Reading a helix-and-loop surface: a small binder against a phage joining protein

How does a small protein hold a surface that is greasy in the middle and charged at the edge? The target is a phage head-tail joining protein domain-containing protein from Planctopirus, and proteins of this family help connect a phage's head to its tail. The site combines a helix rich in alanine, leucine, isoleucine and methionine with strands and a loop that carry arginine, glutamate and exposed backbone. A binder must cover the nonpolar helix closely and still satisfy the polar rim. Structures and effects alike are computed, read from how a structure prediction model rates each interface, and no experiment has confirmed them.

Target sequence: MDMSDSISAALHTMKLINGATVIYRRGNQSVELVGVRGQSKQRGYNADGLEITWQSHEWTFHSDELELAGTVITPTRGDTIEETIDGQLRVYAVTHLNPAQQPYEWEDFRGLVTRIHNVLQSVT

Starting binder, 68 residues: DKKRKLMIEFFDLMDKILKKNGFSDSKIKKFEKMAKDIENSENYPKNPDFVFRFFVKLLNEKAKKKKK

Folding the sequences together gives this model.
């Protein structure tokens, strides 16, 4: 088992422990997935030059499950992830941590596991 | 408690993978300490993602060295 396969297998087990069923949506297309949420502490500076800290929200999936209309896709700004908890719909917007970077990263070199940067947009 | 037991079994699986792949004792011990802190902790129960991310970091670093 190579390193990418090990990372992918570890994610499968993480889904069994702490997975959540979500809807990944792009426009009028969607797919139901099981994902694993995470958080990363981030540091940056606001427009006034003051240091700020914040928690970036992450959703992690197997890359080949990110499939819309029969095509495996990569996350883009404008996509949403939806989770229903206790009758309340939580919508997470796929977003960039840095405007110069993609809103996702691959955890492994073969791109089997995708970690998506996002922010909670609404709760209804 | 079922979720905690599953988490411990998951950490054991990752530990076996690291040992099978010949990581240094210092890196394995660091991983084991992170996992043990969660296993024993009333204080860090919320998200094992940090342990998973360290595991991923180690595997990626080793894969890079093999590509030299």
């Amino acid at each position: 088992m190579d390193m990418s396969d090990s990372i992918s297998a570890a994610l499968h087990t993480m889904k069994l422990i702490n997975g959540a069923t979500v809807i990944y949506r792009r426009g009028n297309q969607s797919v139901e997935l099981v994902g694993v949420r995470g958080q990363s502490k981030q540091r940056g500076y606001n427009a006034d030059g003051l240091e700020i800290t914040w928690q970036s929200h992450e959703w992690t999936f197997h890359s080949d499950e990110l499939e819309l209309a029969g095509t495996v896709i990569t996350p883009t700004r404008g996509d949403t992830i939806e989770e229903t908890i206790d009758g309340q719909l939580r919508v997470y917007a796929v977003t960039h941590l840095n405007p110069a970077q993609q809103p996702y990263e691959w955890e492994d070199f073969r791109g089997l596991v995708t970690r998506i940067h996002n922010v909670l947009q609404s709760v209804t | 408690d079922k979720k905690r037991k599953l988490m411990i079994e998951f950490f054991d699986l990752m530990d076996k993978i690291l040992k099978k792949n010949g990581f240094s004792d210092s890196k394995i011990k660091k991983f084991e300490k992170m996992a043990k802190d969660i296993e024993n902790s009333e204080n860090y129960p919320k998200n094992p993602d940090f342990v998973f991310r360290f595991f991923v970091k180690l595997l990626n670093e080793k894969a890079k060295k093999k590509k030299k």

In the starting model, the binder uses two helices. F10 on its first helix covers the target's A10, T13, M14 and I17. On its third helix, F52, F55, V56 and L59 continue across the target's helix, while R53 sits by the target's R115 and N60 hydrogen-bonds to the backbone of the target's E107. Each mutant below is compared with the running best, which at first is this starting design.

1. Binder residue D49 lies against the target's G38, near the strand edge. What happens with D49Q, which keeps a polar side chain but removes its charge? The mutant is predicted to bind about equally well, so the starting design stays the running best. Q49 makes only light contacts, spread over M14, R37, G38 and Q39 of the target, while the binder's A63 and K64 lose their hold on F109. Perhaps these small shifts offset one another.

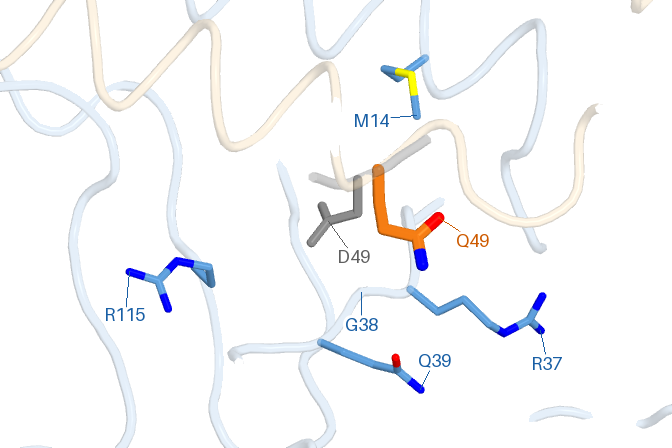
Close-up of D49Q, with the old side chain in gray, the new one in orange and the target's M14, R37, G38, Q39 and R115 in blue. In every panel, a dashed line is a polar contact in that particular model; the discussion ignores those that don't recur across predictions.

2. V56 on the binder's third helix touches the target's I7 and E107. What does one more carbon do there, in V56L? This mutant is a poorer predicted binder, and the running best is unchanged. Leucine is just as nonpolar as valine, so greasiness is not the issue; its extra bulk may be. The model reaches no confident placement, so the new contacts cannot settle the question.

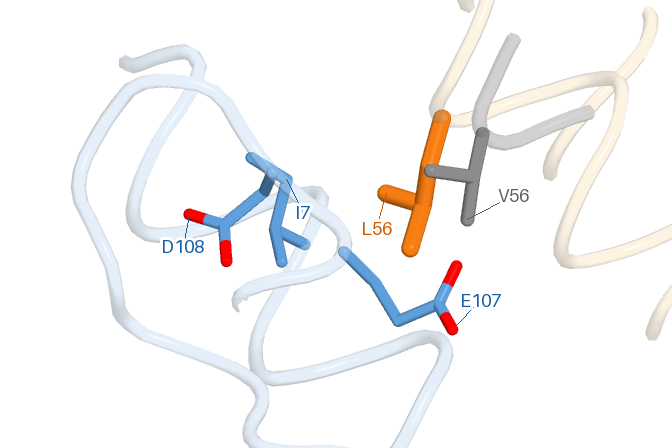
Close-up of V56L beside the target's I7, E107 and D108.

3. F55, also on the third helix, touches only A10 of the target. Would a larger aromatic ring matter, as in F55W? The mutant is a better predicted binder and becomes the running best. W55 reaches S6 and I7 as well as A10, probably because its ring system covers more surface. Elsewhere, the binder's L6 gains L16 and I17, and P48 gains N18.

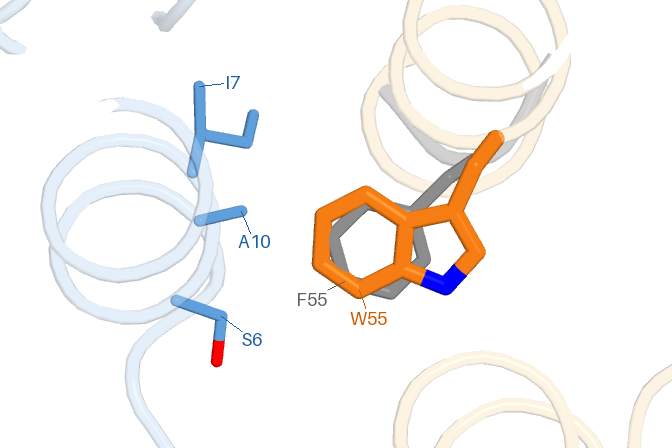
Close-up of F55W beside the target's S6, I7 and A10.

4. L6 on the first helix now rests on the target's L16 and I17, while F50 on the third only grazes Q39. What do L6M + F50S do together? The double mutant is a far poorer predicted binder, and the running best stays. Its pose is too uncertain to show which contacts survive. Replacing an aromatic ring with small, polar serine may cost something, but the two changes cannot be separated here.

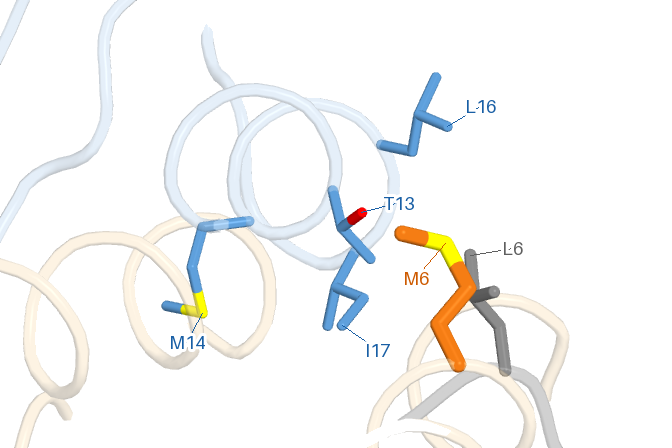
Close-up of L6M, laid onto the earlier design's pose, beside the target's T13, M14, L16 and I17.

5. Consider the same L6 with a different partner: Y44, which lightly meets the target's I17. What follows from L6I + Y44H? Again the mutant is a far poorer predicted binder, and it is not carried forward. Histidine is more polar than tyrosine, which may suit a nonpolar neighbor less well. With no dependable pose, the contacts leave the cause open.

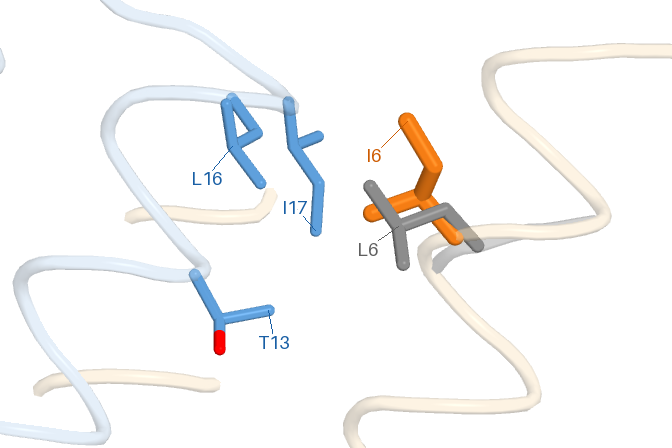
Close-up of L6I beside the target's T13, L16 and I17.

6. Three changes come next: N21Y + F52W + R53K. N21 touches the target's M3, F52 covers A10, L11 and M14, and R53 sits by the like-charged R115. How does the set fare? It is a far poorer predicted binder, so the running best stands. Yet Y21 keeps M3, W52 adds I7 and a hydrogen bond to E107, and K53 gains a salt bridge with E58 and a hydrogen bond to the backbone of Q39. The contacts do not explain the loss.

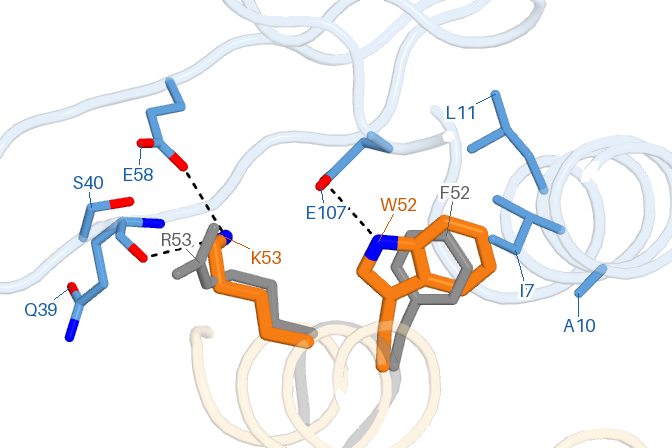
Close-up of F52W and R53K beside the target's I7, A10, L11, Q39, S40, E58 and E107.

7. What if the positive charge at R53 is removed and V56 becomes a large aromatic, in R53Q + V56Y? The mutant is a far poorer predicted binder, and the running best remains. V56 had been touching the target's I7 and E107, and tyrosine is much larger than valine, so crowding is a reasonable suspicion. The uncertain pose cannot confirm it, nor say what R53Q contributes.

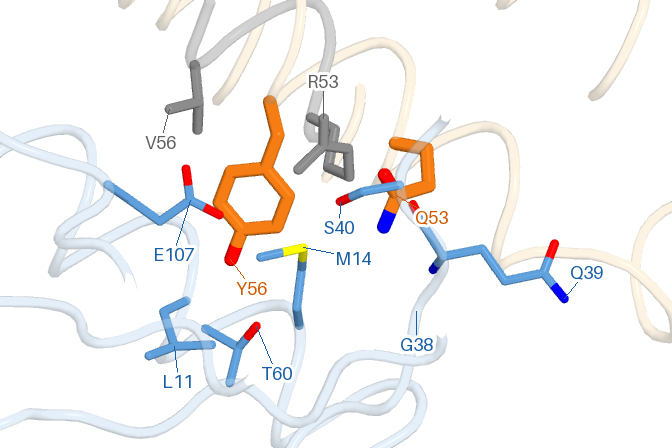
Close-up of R53Q and V56Y beside the target's L11, M14, G38, Q39, S40, T60 and E107.

8. L6I returns, this time alone. Does changing only the shape of this nonpolar side chain matter? The mutant is predicted to bind about as well as the running best, which is kept. I6 still touches the target's I17 but gives up L16, and similar greasiness probably explains the small effect. It also sheds light on the earlier pair: L6I alone does not account for that large loss, so Y44H matters, by itself or in combination.

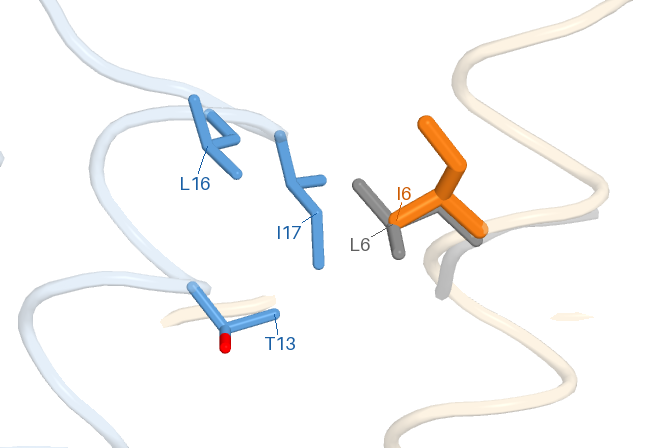
Close-up of L6I beside the target's T13, L16 and I17.

9. Now L6V + F10S + K64F: a smaller nonpolar residue, a small polar one, and an aromatic in place of a lysine that touches the target's F109. What is the net effect? The mutant is a far poorer predicted binder and is set aside. S10 keeps only T13 of the four target residues F10 had covered, V6 makes slight contacts, and F64 finds no steady partner. The lost nonpolar cover probably hurts, though the shares of the three changes are unknown.

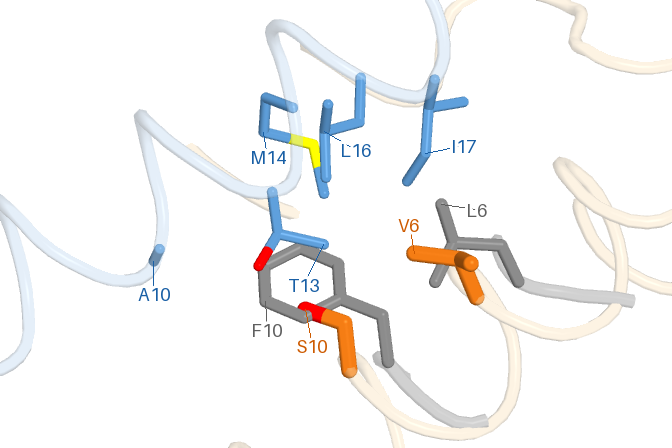
Close-up of F10S and L6V beside the target's A10, T13, M14, L16 and I17.

10. P48 begins the third helix's contacts, touching the target's M14 and N18. Does a large aromatic suit this place, in P48Y? The mutant is a poorer predicted binder, leaving the running best in place. Y48 holds M14 and gains I17 but loses N18, and the binder's F52 lets go of L11. Tyrosine's bulk may disturb its neighbors more than its own new contact repays.

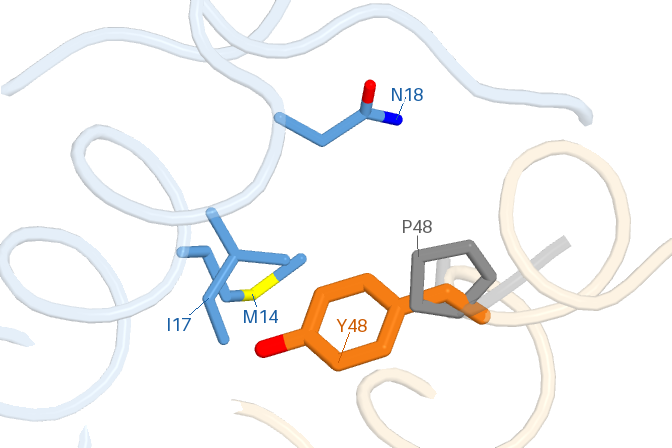
Close-up of P48Y beside the target's M14, I17 and N18.

11. F10T + I17T + F52I trims two aromatics and puts a polar residue at binder position 17, which has no steady target contact. How does it rank? It is a far poorer predicted binder, and the running best holds. T17 does gain a hydrogen bond to the target's S6, but T10 keeps only T13, and I52 keeps only M14. Shrinking the nonpolar cover is a likely cost, though the changes are not separated.

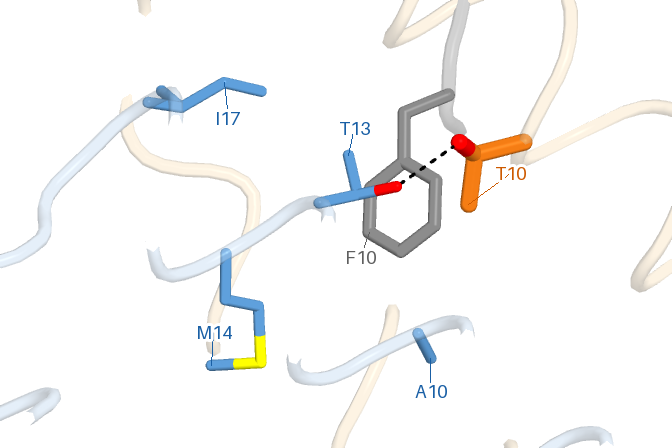
Close-up of F10T beside the target's A10, T13, M14 and I17.

12. Keep I17T, but now pair it with a nonpolar residue at position 10 and a larger aromatic at 44: F10L + I17T + Y44W. What changes? This mutant is a far better predicted binder and becomes the running best. L10 keeps all four of F10's target contacts, T17 again hydrogen-bonds to S6, L13 gains A9 and A10, and the backbone of K46 hydrogen-bonds to N18. W44 has no steady contact. The mix of nonpolar cover and a polar partner for S6 may help, but credit belongs to the set.

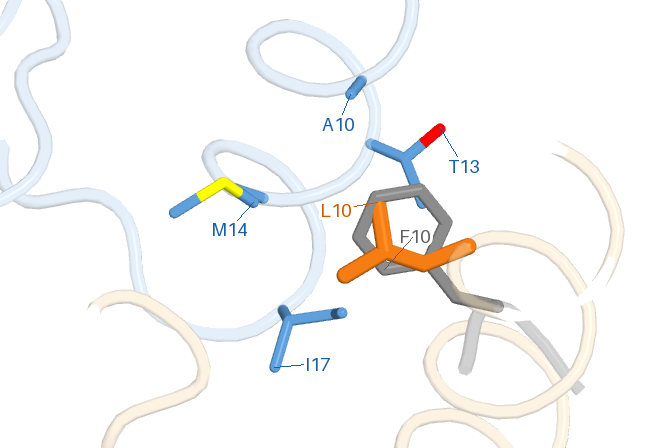
Close-up of F10L beside the target's A10, T13, M14 and I17.

13. F52W reappears with different companions, in K46D + F52W + K68L. What does this set do? It is a better predicted binder and becomes the running best. W52 adds L11 and a hydrogen bond to E107 while keeping I7, A10 and M14, and D49 gains a hydrogen bond to the backbone of Q39. D46 retains the backbone bond to N18, L68 touches nothing steadily, and V56 loses I7. Tryptophan's large ring and polar N–H may suit this mixed spot, though the gain is shared.

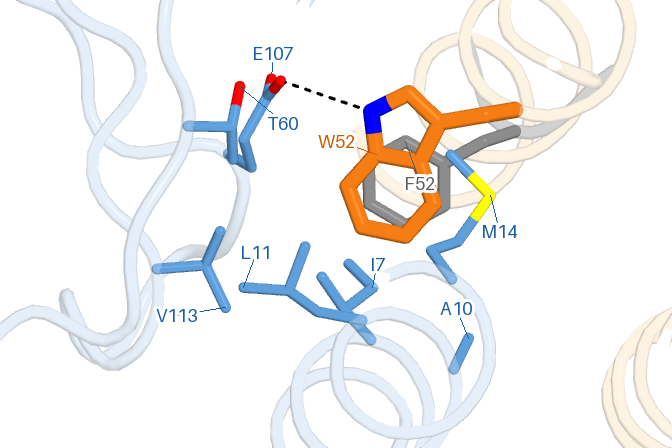
Close-up of F52W beside the target's I7, A10, L11, M14, T60, E107 and V113.

14. What do N47D + D49Q + W55L do to this design? The mutant is a far poorer predicted binder, so the running best persists. L55 loses all of W55's steady contacts with the target's S6, I7 and A10. Q49 trades G38 and the bond to Q39 for R37, and D47 has no steady contact. Losing the broad tryptophan is a plausible cause, but not an isolated one.

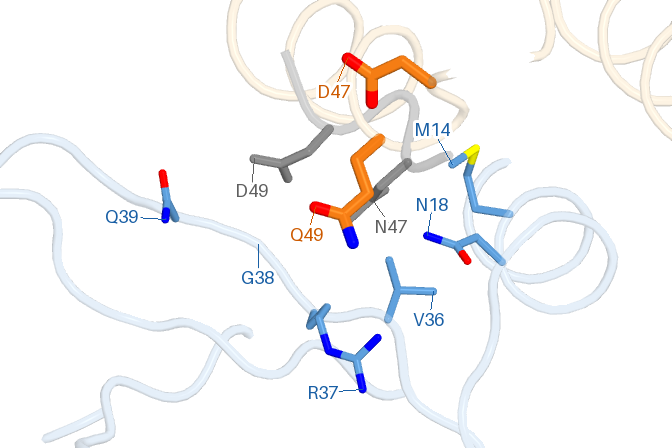
Close-up of D49Q and N47D beside the target's M14, N18, V36, R37, G38 and Q39.

15. Try L10F + R53E + N60S: an aromatic returns at 10, a charge flips at 53, and N60, which hydrogen-bonds to the backbone of the target's E107, becomes shorter. The result? A far poorer predicted binder, and no new running best. R53 had formed a salt bridge with E107, and a glutamate there cannot do so, since like charges repel. The pose is not dependable, so the blame stays shared.

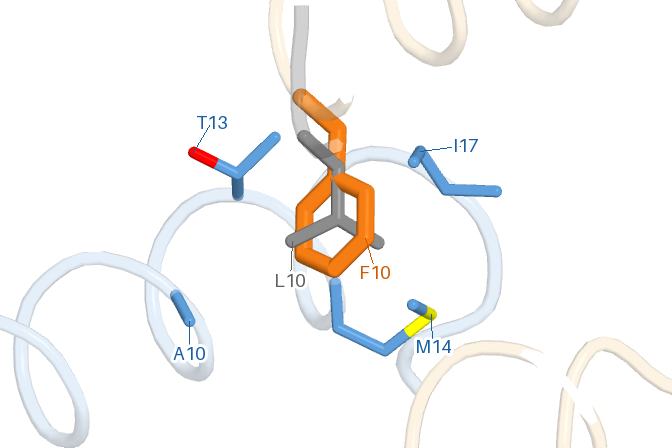
Close-up of L10F beside the target's A10, T13, M14 and I17.

16. L13 rests on the target's A9 and A10, and K62 skims M3. What comes of L13Q + D46T + K62Y? The mutant is a far poorer predicted binder, and the running best is retained. Y62 settles on M3, but Q13 only brushes A9 and T13, T46 loses the backbone bond to N18, and T17 loses S6. A polar glutamine probably suits the alanine surface less well than leucine does, though it did not act alone.

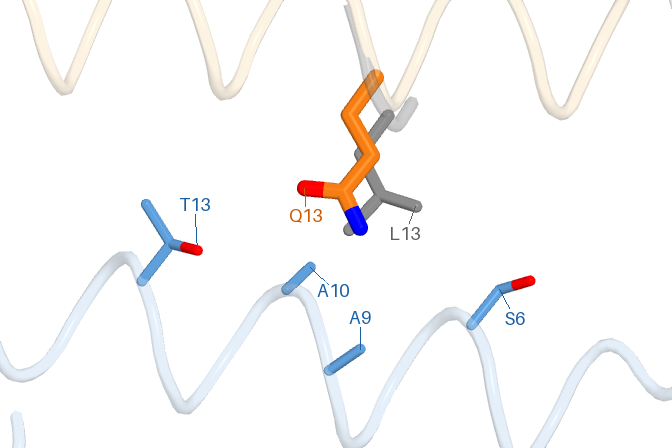
Close-up of L13Q beside the target's S6, A9, A10 and T13.

17. Positions 48 and 53 change together in P48L + R53Q. What happens when the proline becomes leucine and the arginine beside the target's R115 becomes neutral? The mutant is a better predicted binder and the new running best. L48 exchanges M14 for I17. Q53 gives up the salt bridge with E107 but hydrogen-bonds to the backbone of Q39, and D49 now forms a salt bridge with R115. K3 also hydrogen-bonds to the backbone of I17, while M7 and L10 lose that residue. Removing a like charge near R115 may help.

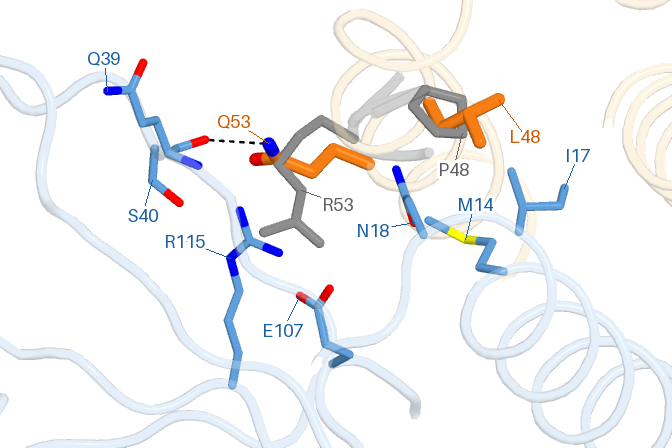
Close-up of R53Q and P48L beside the target's M14, I17, N18, Q39, S40, E107 and R115.

18. Is T17 needed, and is there room for more bulk at L59? T17I + L59W asks both. The mutant is a far poorer predicted binder, and the running best is kept. I17 cannot hydrogen-bond through its side chain and barely meets the target's S6. W59 holds the same M3 and I7 as L59 did, so its size brings no new partner. The lost polar contact is a likely factor, but the pair is not separated.

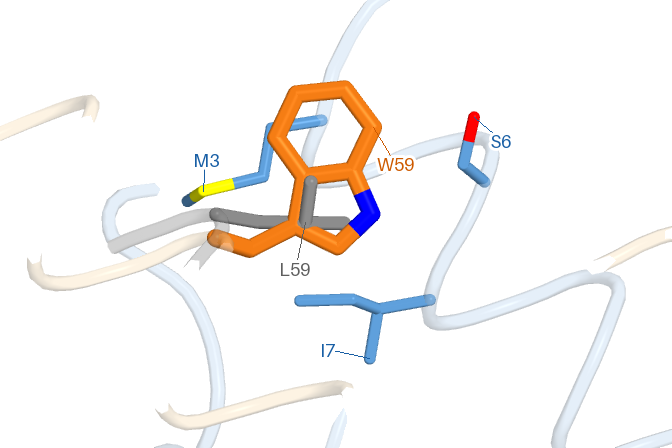
Close-up of L59W beside the target's M3, S6 and I7.

19. Last, L13F + F23V + Q53K: an aromatic over the alanines, a smaller loop residue, and a positive charge back at 53. How do they balance? The mutant is predicted to bind about equally well, so the running best is not replaced. F13 touches M1, S6 and A10, and K53 adds a salt bridge with E58. Against that, T17 loses its bond to S6, D49 loses its salt bridge with R115, and W52 loses V113. Gains and losses seem to cancel.

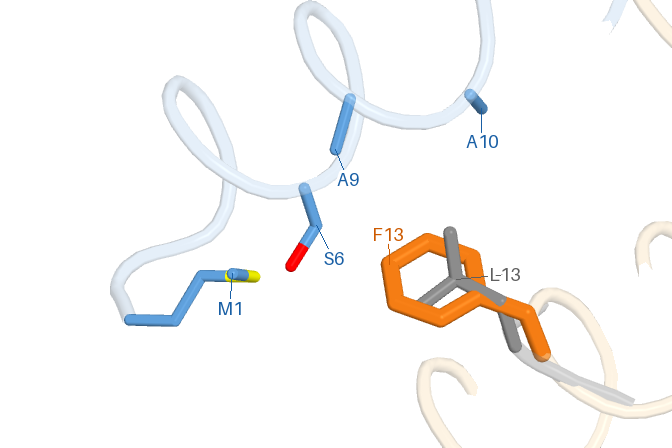
Close-up of L13F beside the target's M1, S6, A9 and A10.

The overall best is therefore the mutant that brought in P48L + R53Q, on top of F55W, F10L + I17T + Y44W and K46D + F52W + K68L. It is a far better predicted binder than the starting design.

Final binder: DKKRKLMIELFDLMDKTLKKNGFSDSKIKKFEKMAKDIENSENWPDNLDFVWQFWVKLLNEKAKKKKL

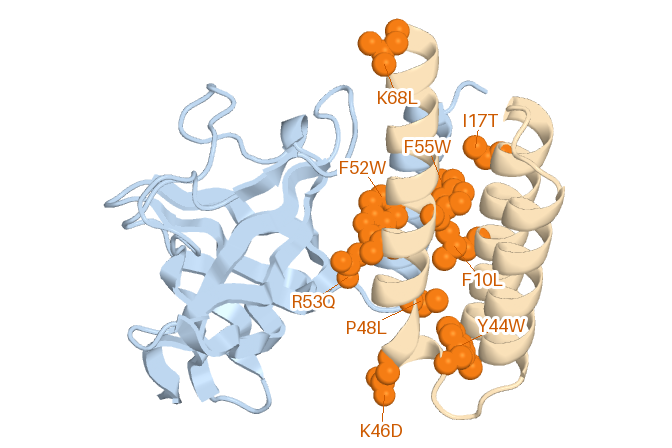
The whole final complex, with the target in pale blue, the binder in pale orange and the side chains that differ from the start as orange spheres.

What does this target want from a binder? The predictions favor a continuous nonpolar face, with L6, L10 and L13 on the first helix and W52, W55 and L59 on the third, laid over the target's helix from M3 to I17. The clearest single lesson is at 55, where tryptophan alone improves on phenylalanine. At 52, tryptophan appears in both a better and a far poorer set, so its benefit depends on company or remains unproven. Position 10 appears to need a sizable nonpolar residue: serine and threonine occur only in far poorer sets. Position 6 tolerates isoleucine, and 13 accepts phenylalanine in a set of equal rank, while glutamine there comes with a large loss.

Polar groups seem most useful at the rim. T17 can pair with the target's S6, D49 with the Q39 backbone and R115, Q53 with the Q39 backbone, and N60 with the backbone of E107 and F109. These roles are read from the final model, and none is isolated by a single change.

What should be avoided? Extra bulk at V56 is the best supported caution, since leucine alone is poorer there and tyrosine appears in a far poorer pair. Tyrosine at 48 is also poorer, whereas leucine there belongs to a better pair. Near R115, a neutral or negative side chain looks safer than another positive one, though lysine at 53 once ranks level. In short, the predictions favor broad nonpolar cover in the middle, modest size at 56, and well-matched polar partners at the edge.